Design review of a minibinder against an Asp23/Gls24 family protein

The target is an Asp23/Gls24 family envelope stress response protein from Micromonospora luteifusca. Its site consists of an exposed strand edge, the beginning of a neighbouring helix, and the loops that adjoin them. The binder is a minibinder of 66 residues.

Target sequence: MTTRPVAGTSPGTNLATGSERHPPDAADVARIAVQAAGLVPGVSVVRPAAVRLDDRSVGLDLHLITWYGHSVPTIAETVRTVVADRVAATTGLSVAVVTVTVDDLLVPGVDVSAAPATVRPEDG

Starting binder sequence: DYEFIIAIYIERGNEIYPIFIRIRLRNLSEEIRRRILEQIIYEARELSRDPDRIVYVYIYIVRRRP

Structure prediction before any mutation:
């Protein structure tokens, strides 16, 4: 009865403990996509991404608000490619499509962020 | 009150990739709105410098609730 395994820890197990192996789910993909889109110069807001996750492929729908003064079509195309590349690199999934919608343009001096509470009582 | 939607379709082979741009017009002078539209159309055309791309630009006027 002295076979008490005081060192019952298998040495090989400590090397391959899946510490950060997270299977990518739609929420992970959405988070990665929104983060990547937000890094593109000229993007002001990235709304939550819509993700369609197949067995090994991804479809993404992105909605942005951008600052005017940047090329909006170029921002949108840059977002499309950066997001596709970043999602593929981070998750290993095949990104089949990324659709980009720019929902609005913020013009400096008119739209200063998400709803500046103007103090004017008149609205005209 | 109205807004413009600019739909830019990028065609490459059999696939079309849409980009939608919505512009609110009610807080801008008419001159600024026109310049914004013209600039976006110009910039969309620049995407077609790649000979494998065909870029279609459509402009829709959408009446908005206040």
């Amino acid at each position: 009865m002295t076979t008490r395994p005081v060192a019952g820890t298998s040495p090989g197990t400590n090397l391959a403990t899946g510490s950060e192996r997270h299977p990518p789910d739609a929420a992970d993909v959405a988070r990665i996509a929104v983060q990547a889109a937000g890094l593109v110069p000229g993007v002001s807001v990235v709304r939550p991404a819509a993700v369609r996750l197949d067995d090994r492929s991804v479809g993404l729908d992105l909605h942005l608000i951008t600052w005017y003064g940047h090329s909006v079509p170029t921002i949108a195309e840059t977002v499309r490619t950066v997001v596709a590349d970043r999602v593929a690199a981070t998750t290993g999934l095949s990104v089949a499509v990324v659709t980009v919608t720019v929902d609005d343009l913020l013009v400096p001096g008119v739209d200063v962020s998400a709803a500046p509470a103007t103090v004017r009582p008149e609205d005209g | 009150d109205y807004e413009f939607i600019i739909a830019i379709y990028i065609e490459r082979g059999n696939e079309i990739y849409p980009i939608f741009i919505r512009i609110r017009l009610r807080n801008l002078s008419e001159e600024i709105r026109r310049r914004i539209l013209e600039q976006i159309i110009y910039e969309a055309r620049e995407l077609s410098r790649d000979p494998d791309r065909i870029v279609y630009v459509y402009i829709y006027i959408v009446r908005r609730r206040p």

In the starting design, the binder's second strand pairs with the target's strand, with backbone hydrogen bonds from binder F20 to target V100 and V102, and from binder R22 to target V102. Binder I8, I21, I40, E43, A44 and L47 gather around P73 on the target helix. Binder L28 rests against target V107 and V110, binder I36 meets target Y68, and binder R12 lies near target R80.

All structures and changes in binding described here come from a computational model, and none has been measured experimentally. Each variant is made from and compared with the reference, the best design up to that point, beginning with the starting design. Every replacement is in the binder, and every residue numbered 68 or higher belongs to the target.

Variant 1 combines Y17→D in the second strand with N27→L in the loop that follows it, and predicted affinity decreases. In the reference, Y17 only grazes target R80, and N27 sits at the fringe of target V110 and D111. An aspartate could in principle pair with R80, but the model cannot place this variant reliably, so no such pairing can be established. The starting design remains the reference.

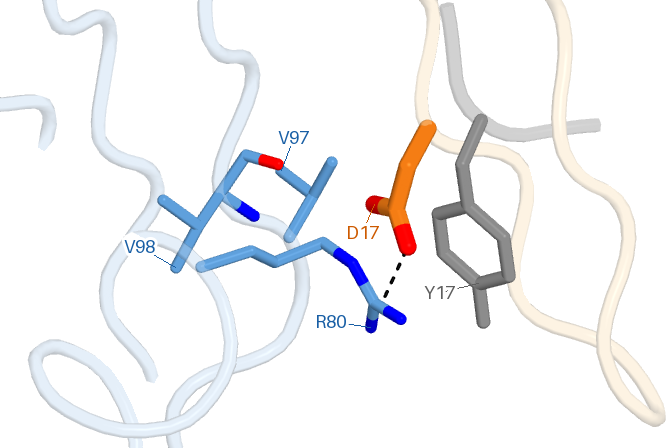
Y17→D is shown near target R80, V97 and V98, with the old side chain in gray, the new one in orange and the target's residues in blue. Throughout, dashed lines are the polar contacts of just the one model drawn; a bond that most other predictions lack is treated as absent in the text.

Variant 2, with I10→S in the first strand and L28→V in the loop, is a poorer predicted binder. I10 has only marginal contact with target E77, whereas L28 lies against target V107 and V110. The shorter valine may fall short of that patch, and serine may support the strand less well than isoleucine, though the variant's position is too uncertain to check either idea.

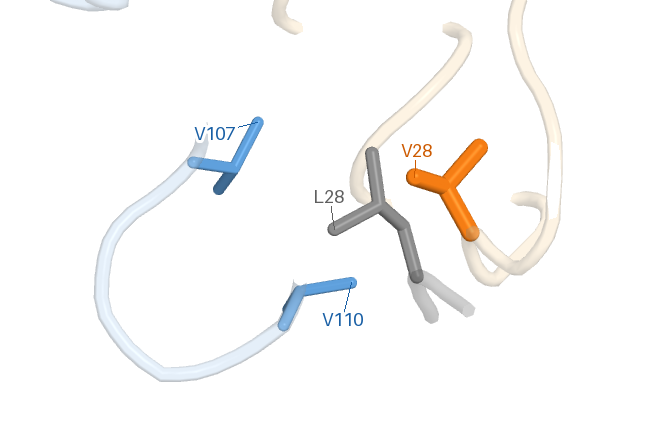
L28→V is shown with target V107 and V110.

Variant 3 makes I19→V in the second strand and E43→W in the helix, and is less likely to bind, by the model. Beforehand, I19 contacts target A76, and E43 contacts target S71 and P73. Valine removes some nonpolar surface, while tryptophan puts a bulky ring at the start of the target helix. Either could spoil the fit, but no dependable complex emerges to distinguish them.

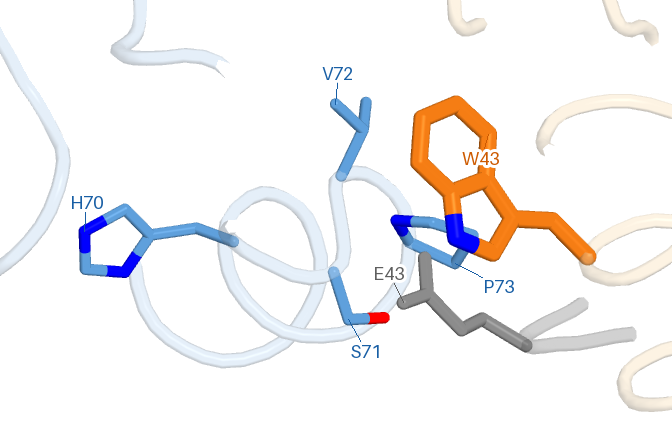
E43→W is shown beside target H70, S71, V72 and P73.

Variant 4 carries I10→R, F20→Y and N27→Y, and its predicted affinity falls. Positions 10 and 27 are peripheral in the reference, but F20 takes part in the strand pairing and lays its ring against target T101. Tyrosine adds just a hydroxyl to that ring, and arginine might seem suited to nearby target E77. With the binding geometry unresolved, the contacts do not explain the loss.

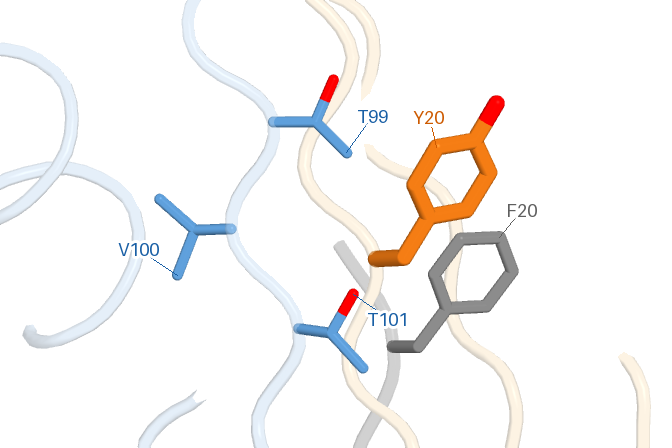
F20→Y is shown with target T99, V100 and T101.

Variant 5 pairs I10→Y with L47→N in the helix and gives a poorer predicted binder. L47 is part of the largely nonpolar surface around target P73. A small polar amide is plausibly a worse partner for the proline ring, although the model finds no convincing placement and the tyrosine could also be responsible.

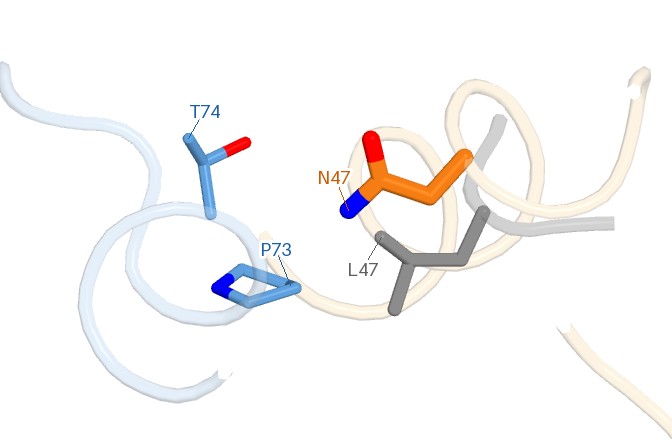
L47→N is shown near target P73 and T74.

With R22→M and L47→Q, variant 6 has lower predicted affinity. R22 originally runs alongside target D103, so methionine removes a positive charge next to an acid, while glutamine makes the contact with target P73 more polar. Both are reasonable suspects, but the variant's own contacts cannot be read with confidence.

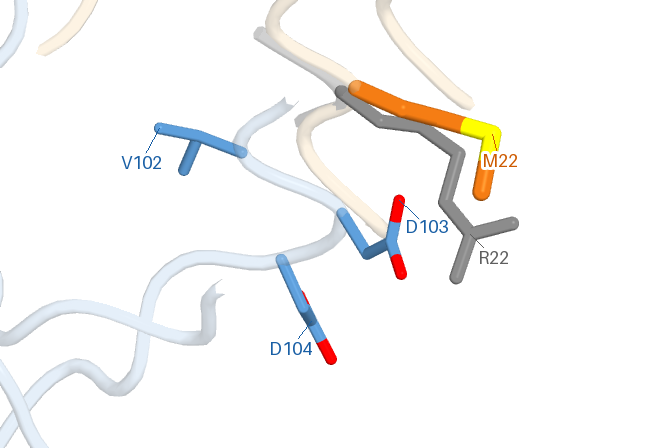
R22→M is shown with target V102, D103 and D104.

Variant 7 joins F20→Y to the helix replacements Q39→R and I40→V, and the model rates it less likely to bind. In the reference, Q39 brushes target Y68 and I40 leans on target P73. Shortening I40 may loosen that packing, but without a trustworthy structure the loss cannot be assigned to any one replacement.

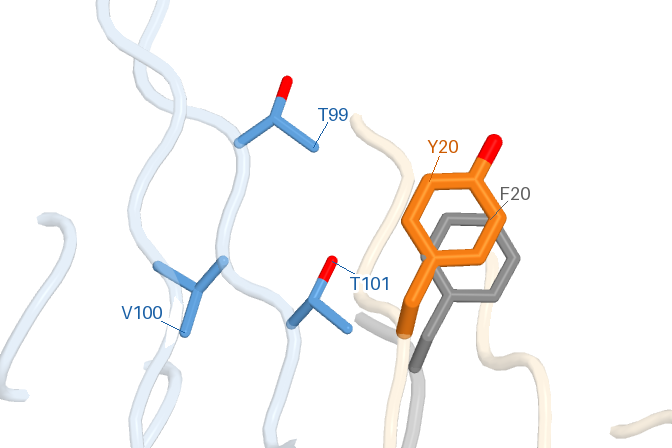
F20→Y is shown near target T99, V100 and T101, with the variant laid onto the earlier design's pose.

Variant 8 introduces I10→P and I19→E, and predicted affinity decreases. Proline lacks the backbone amide hydrogen used in sheet pairing and may disturb the binder's first strand. Glutamate puts a charge where I19 offers a nonpolar contact to target A76. These are chemical inferences, since the model does not settle on a bound arrangement.

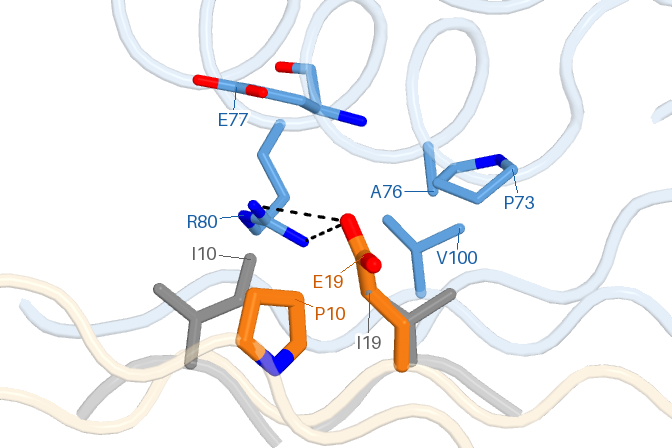
I19→E and I10→P are shown with target P73, A76, E77, R80 and V100.

Variant 9, carrying P18→N in the second strand and R53→Y in the loop after the helix, is a poorer predicted binder. P18 and R53 make only glancing contact with target V100 and E77, respectively. Losing a positive charge near E77 may matter, but the variant's placement is uncertain and the old contacts explain little. The starting design is still the reference.

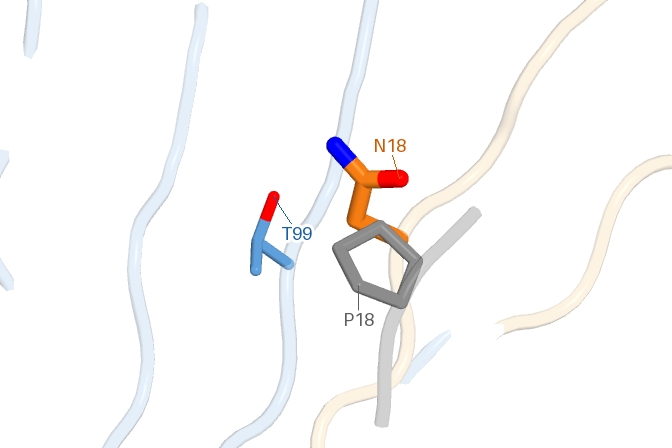
P18→N is shown near target T99, with the variant laid onto the earlier design's pose.

Variant 10 makes R24→P in the second strand and L28→R in the loop, and predicted affinity increases greatly. Where L28 lies against target V107 and V110, R28 forms salt bridges with target D104 and D111 and a hydrogen bond to the backbone of target L105. P24 sits against D104, which R24 hardly reaches. Nearby, binder R22 gains a salt bridge with D103 and binder I36 meets L105, while target P73 exchanges its contacts with I8, I21 and I40 for contact with I19. Arginine's long, charged side chain appears well suited to this acidic loop, and proline may help by restricting the backbone leading to it, though their contributions are not separated. This variant becomes the reference.

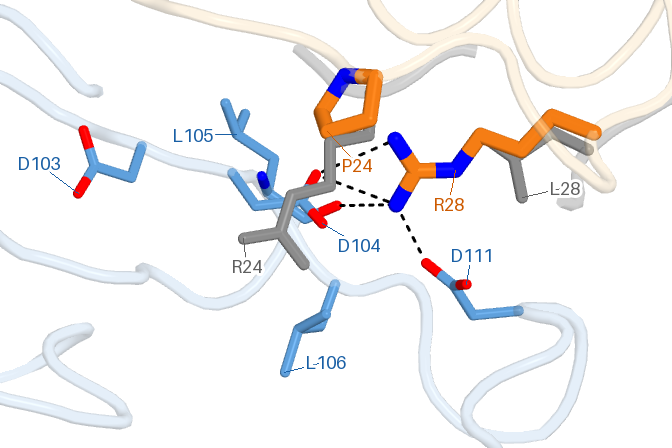
L28→R and R24→P are shown with target D103, D104, L105 and D111, with the old binder laid onto the new pose.

Variant 11, with I32→L and Q39→R in the helix, is a better predicted binder. Both positions keep their partners, target V110 for residue 32 and target Y68 for residue 39. Elsewhere, binder I8 and I21 regain target P73, and I19 shifts from P73 to E77. A subtle change in seating may be involved, but the contacts offer no clear cause. Q39→R also occurs in variant 7, which shows that a replacement can belong to a losing combination in one design and a winning one in another. Both replacements are carried forward.

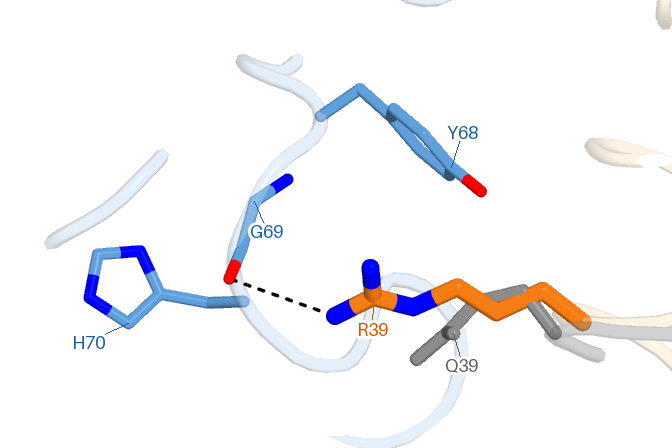
Q39→R is shown beside target Y68, G69 and H70.

Variant 12 combines R12→K in the first strand with E43→D and L47→F in the helix, and is more likely to bind, by the model. R12 sits close to the like charge of target R80, whereas K12 forms a salt bridge with target E77, and binder E15 now pairs with R80. F47 keeps the leucine's contact with target P73 and extends over T74 and E77. The shorter D43 retains target S71 but gives up P73 and a hydrogen bond to the backbone of V72. Binder R22 adds a backbone hydrogen bond with target D104, and I19 again takes over from I8 and I21 at P73. Better charge matching and broader coverage of the target helix probably outweigh what is lost. The variant becomes the reference with all three replacements.

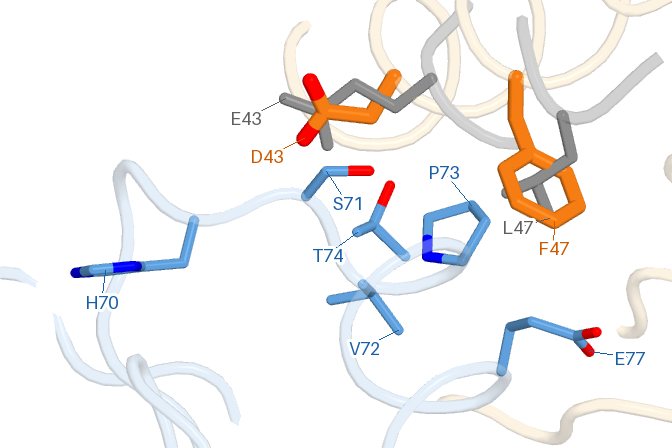
E43→D and L47→F are shown with target S71, V72, P73, T74 and E77.

Variant 13 carries E15→D and I21→E in the second strand along with R39→H, and predicted affinity decreases sharply. D15 preserves the salt bridge to target R80. H39 stays against target Y68 and G69, with its hydrogen bond moving from the backbone of G69 to that of H70. E21 still meets target V72 and V102, but now presses a carboxylate against nonpolar side chains, and neighbouring R22 loses its contact with D103 and its backbone bond to D104. The cost of burying that charge is the likeliest explanation, although I21→E is not tested alone. The reference is unchanged.

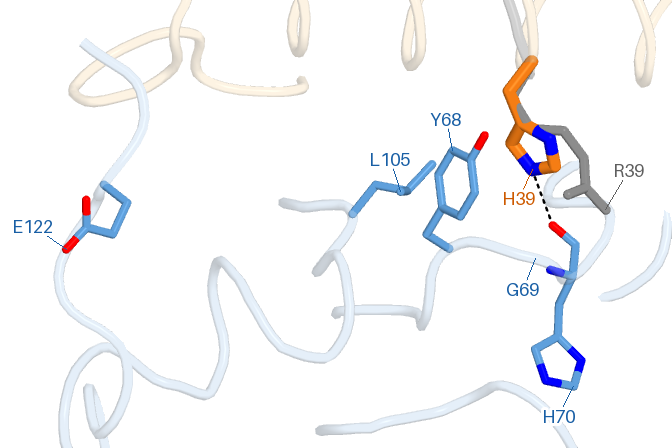
R39→H is shown with target Y68, G69, H70 and L105.

Variant 14 makes I8→L in the first strand and R28→Y, giving a poorer predicted binder. L8 makes fuller contact with target P73. Y28 keeps the hydrogen bond to the L105 backbone, lies against target V107 and V110, and hydrogen-bonds to D111, but cannot form the arginine's salt bridges. Binder D43 gains P73, while I19 loses P73, I36 loses V107 and R22 loses its backbone bond to D104. The added packing seems not to compensate for the missing charge, and neither replacement is kept.

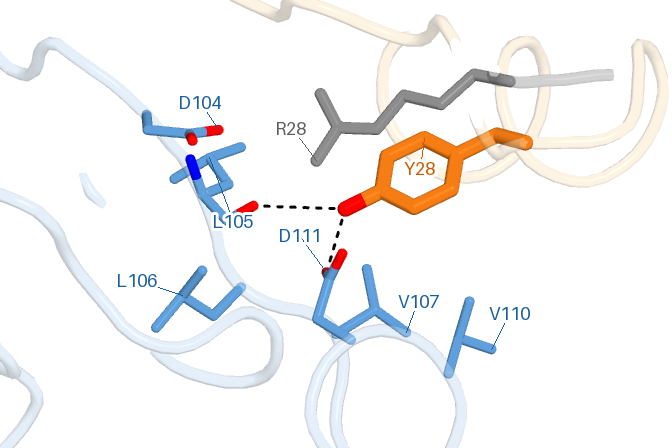
R28→Y is shown with target D104, L105, V107, V110 and D111.

In variant 15, R28→Y comes with L32→P, and binding is less likely by the model. Here the tyrosine hydrogen-bonds to target D104 and the L105 backbone, again without the salt bridges. P32 loses the leucine's contact with target V107 and may also distort the binder helix. Binder Y17 picks up contacts with E77 and R80, and N27 hydrogen-bonds to D104, but R22 loses its backbone bond to that residue. Variant 12 stays the reference.

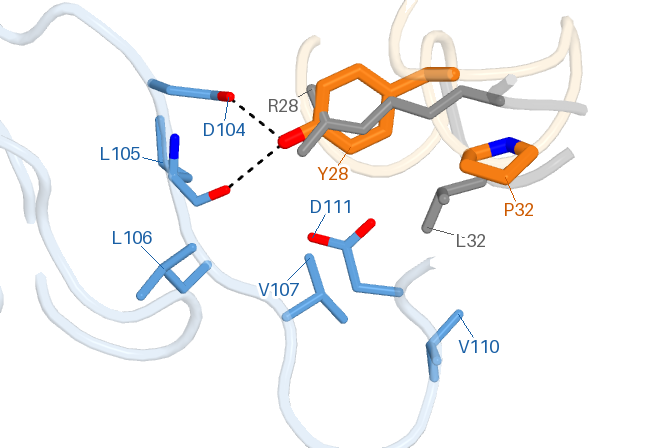
R28→Y and L32→P are shown near target D104, L105, V107, V110 and D111.

Variant 16 restores two starting residues through P24→R and R28→L, and is a much poorer predicted binder. R24 only skims target D103 and D104, and L28 offers contact with V110 in place of the salt bridges and the hydrogen bond to L105. More distant contacts also disappear, between binder E15 and R80, I19 and P73, and L32 and V107. The reversal supports the importance of P24 and R28 as a pair, even with the later replacements present, and both are retained.

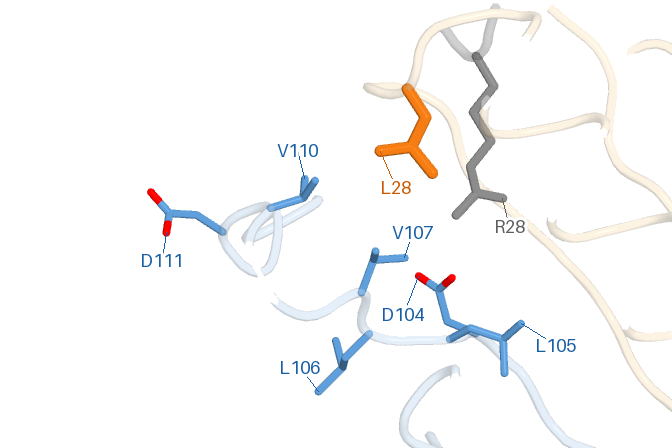
R28→L is shown with target D104, L105, V107, V110 and D111.

Variant 17 pairs F20→V with R28→E, and predicted affinity drops steeply. V20 maintains the backbone bonds to target V100 and V102 and the contact with T101, but no longer reaches T99. E28 has no persistent target contact, as might be expected of an acid facing D104 and D111. Binder R26 forms a salt bridge with D104 instead, without rescuing the design. The charge reversal is probably the main cost, with a possible contribution from the smaller residue at position 20. The variant is set aside.

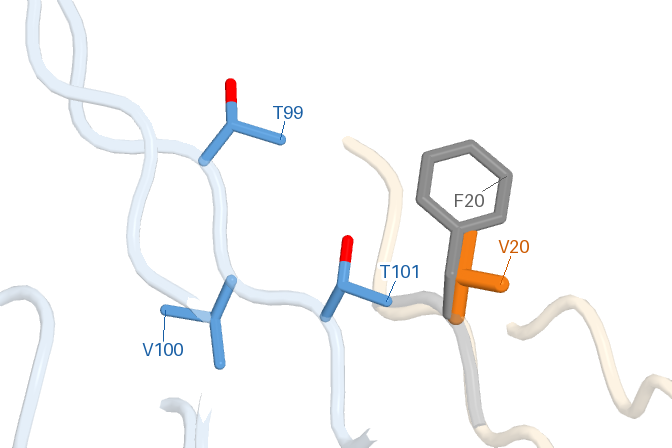
F20→V is shown beside target T99, V100 and T101.

With F20→I and R22→K, variant 18 leaves predicted affinity essentially unchanged. I20 keeps the strand pairing and target T101 while losing T99, and K22 reproduces the arginine's contacts with target T101 and D103 and its backbone bonds to V102 and D104. This suggests that the T99 contact is dispensable, which points further toward position 28 as the problem in variant 17. The reference keeps F20 and R22.

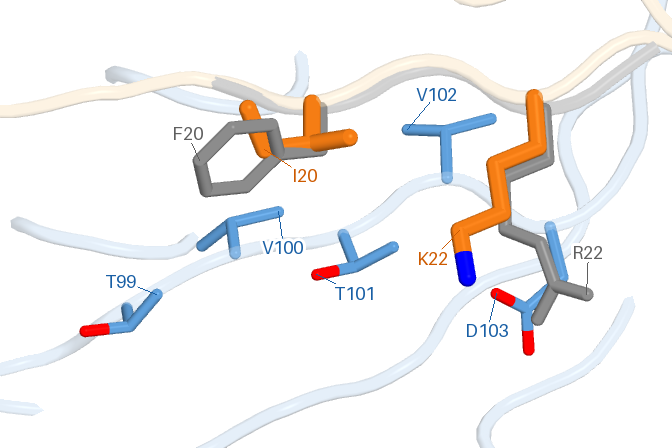
R22→K and F20→I are shown along target T99, V100, T101, V102 and D103.

Variant 19 makes I5→Q in the first strand and I23→V in the second, and predicted affinity increases. Neither residue at position 5 has a lasting contact with the target. V23 only grazes target D104 and L105, where I23 rests against L105, and binder R22 loses its contact with T101. The contacts do not explain the gain. Both replacements are kept.

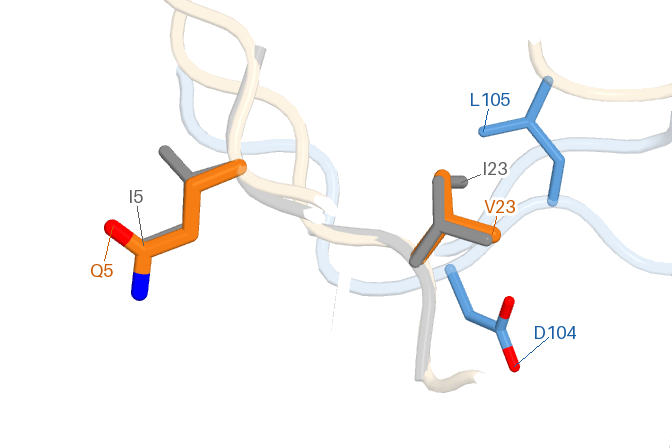
I23→V and I5→Q are shown with target D104 and L105.

Variant 19 is the best design overall and a far better predicted binder than the start, with a confidently modelled interface. It carries I5→Q, R12→K, I23→V, R24→P, L28→R, I32→L, Q39→R, E43→D and L47→F.

Final binder sequence: DYEFQIAIYIEKGNEIYPIFIRVPLRNRSEELRRRILERIIYDAREFSRDPDRIVYVYIYIVRRRP

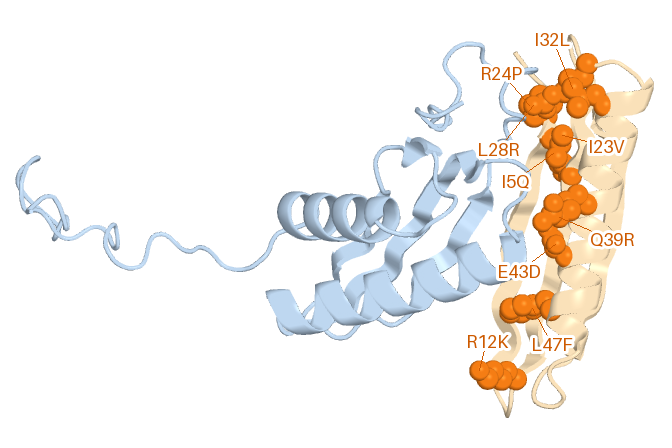
The whole final complex is shown with the target in pale blue, the binder in pale orange and the side chains that differ from the start as orange spheres.

Against this target, the predictions favor a binder strand that pairs with the backbone of target V100, V102 and D104, followed by a loop that brings positive charge to target D104 and D111. The strongest evidence is for binder P24 and R28 together, since introducing them gives a large predicted gain and reverting them a large loss. Along the strand, the model favors a nonpolar residue at position 21 against target V72 and V102, and accepts phenylalanine at 20 with arginine at 22, or isoleucine with lysine, keeping a positive charge beside target D103.

At the target helix, the favored design covers P73 with nonpolar I19 and F47, and matches target E77 with K12 and R53 and target R80 with E15. The binder helix adds L32, I36 and I40 against the patch formed by target L105 and V107, with R39 at Y68 and G69 and D43 at S71. Because every replacement is tested in combination, preferences at single positions remain inferences. The predictions most strongly disfavor combinations that put an acid at binder position 21 or 28 or undo the P24 and R28 pair. They also run against those with an uncharged substitute for R28, a polar amide at 47, or proline at 10 or 32.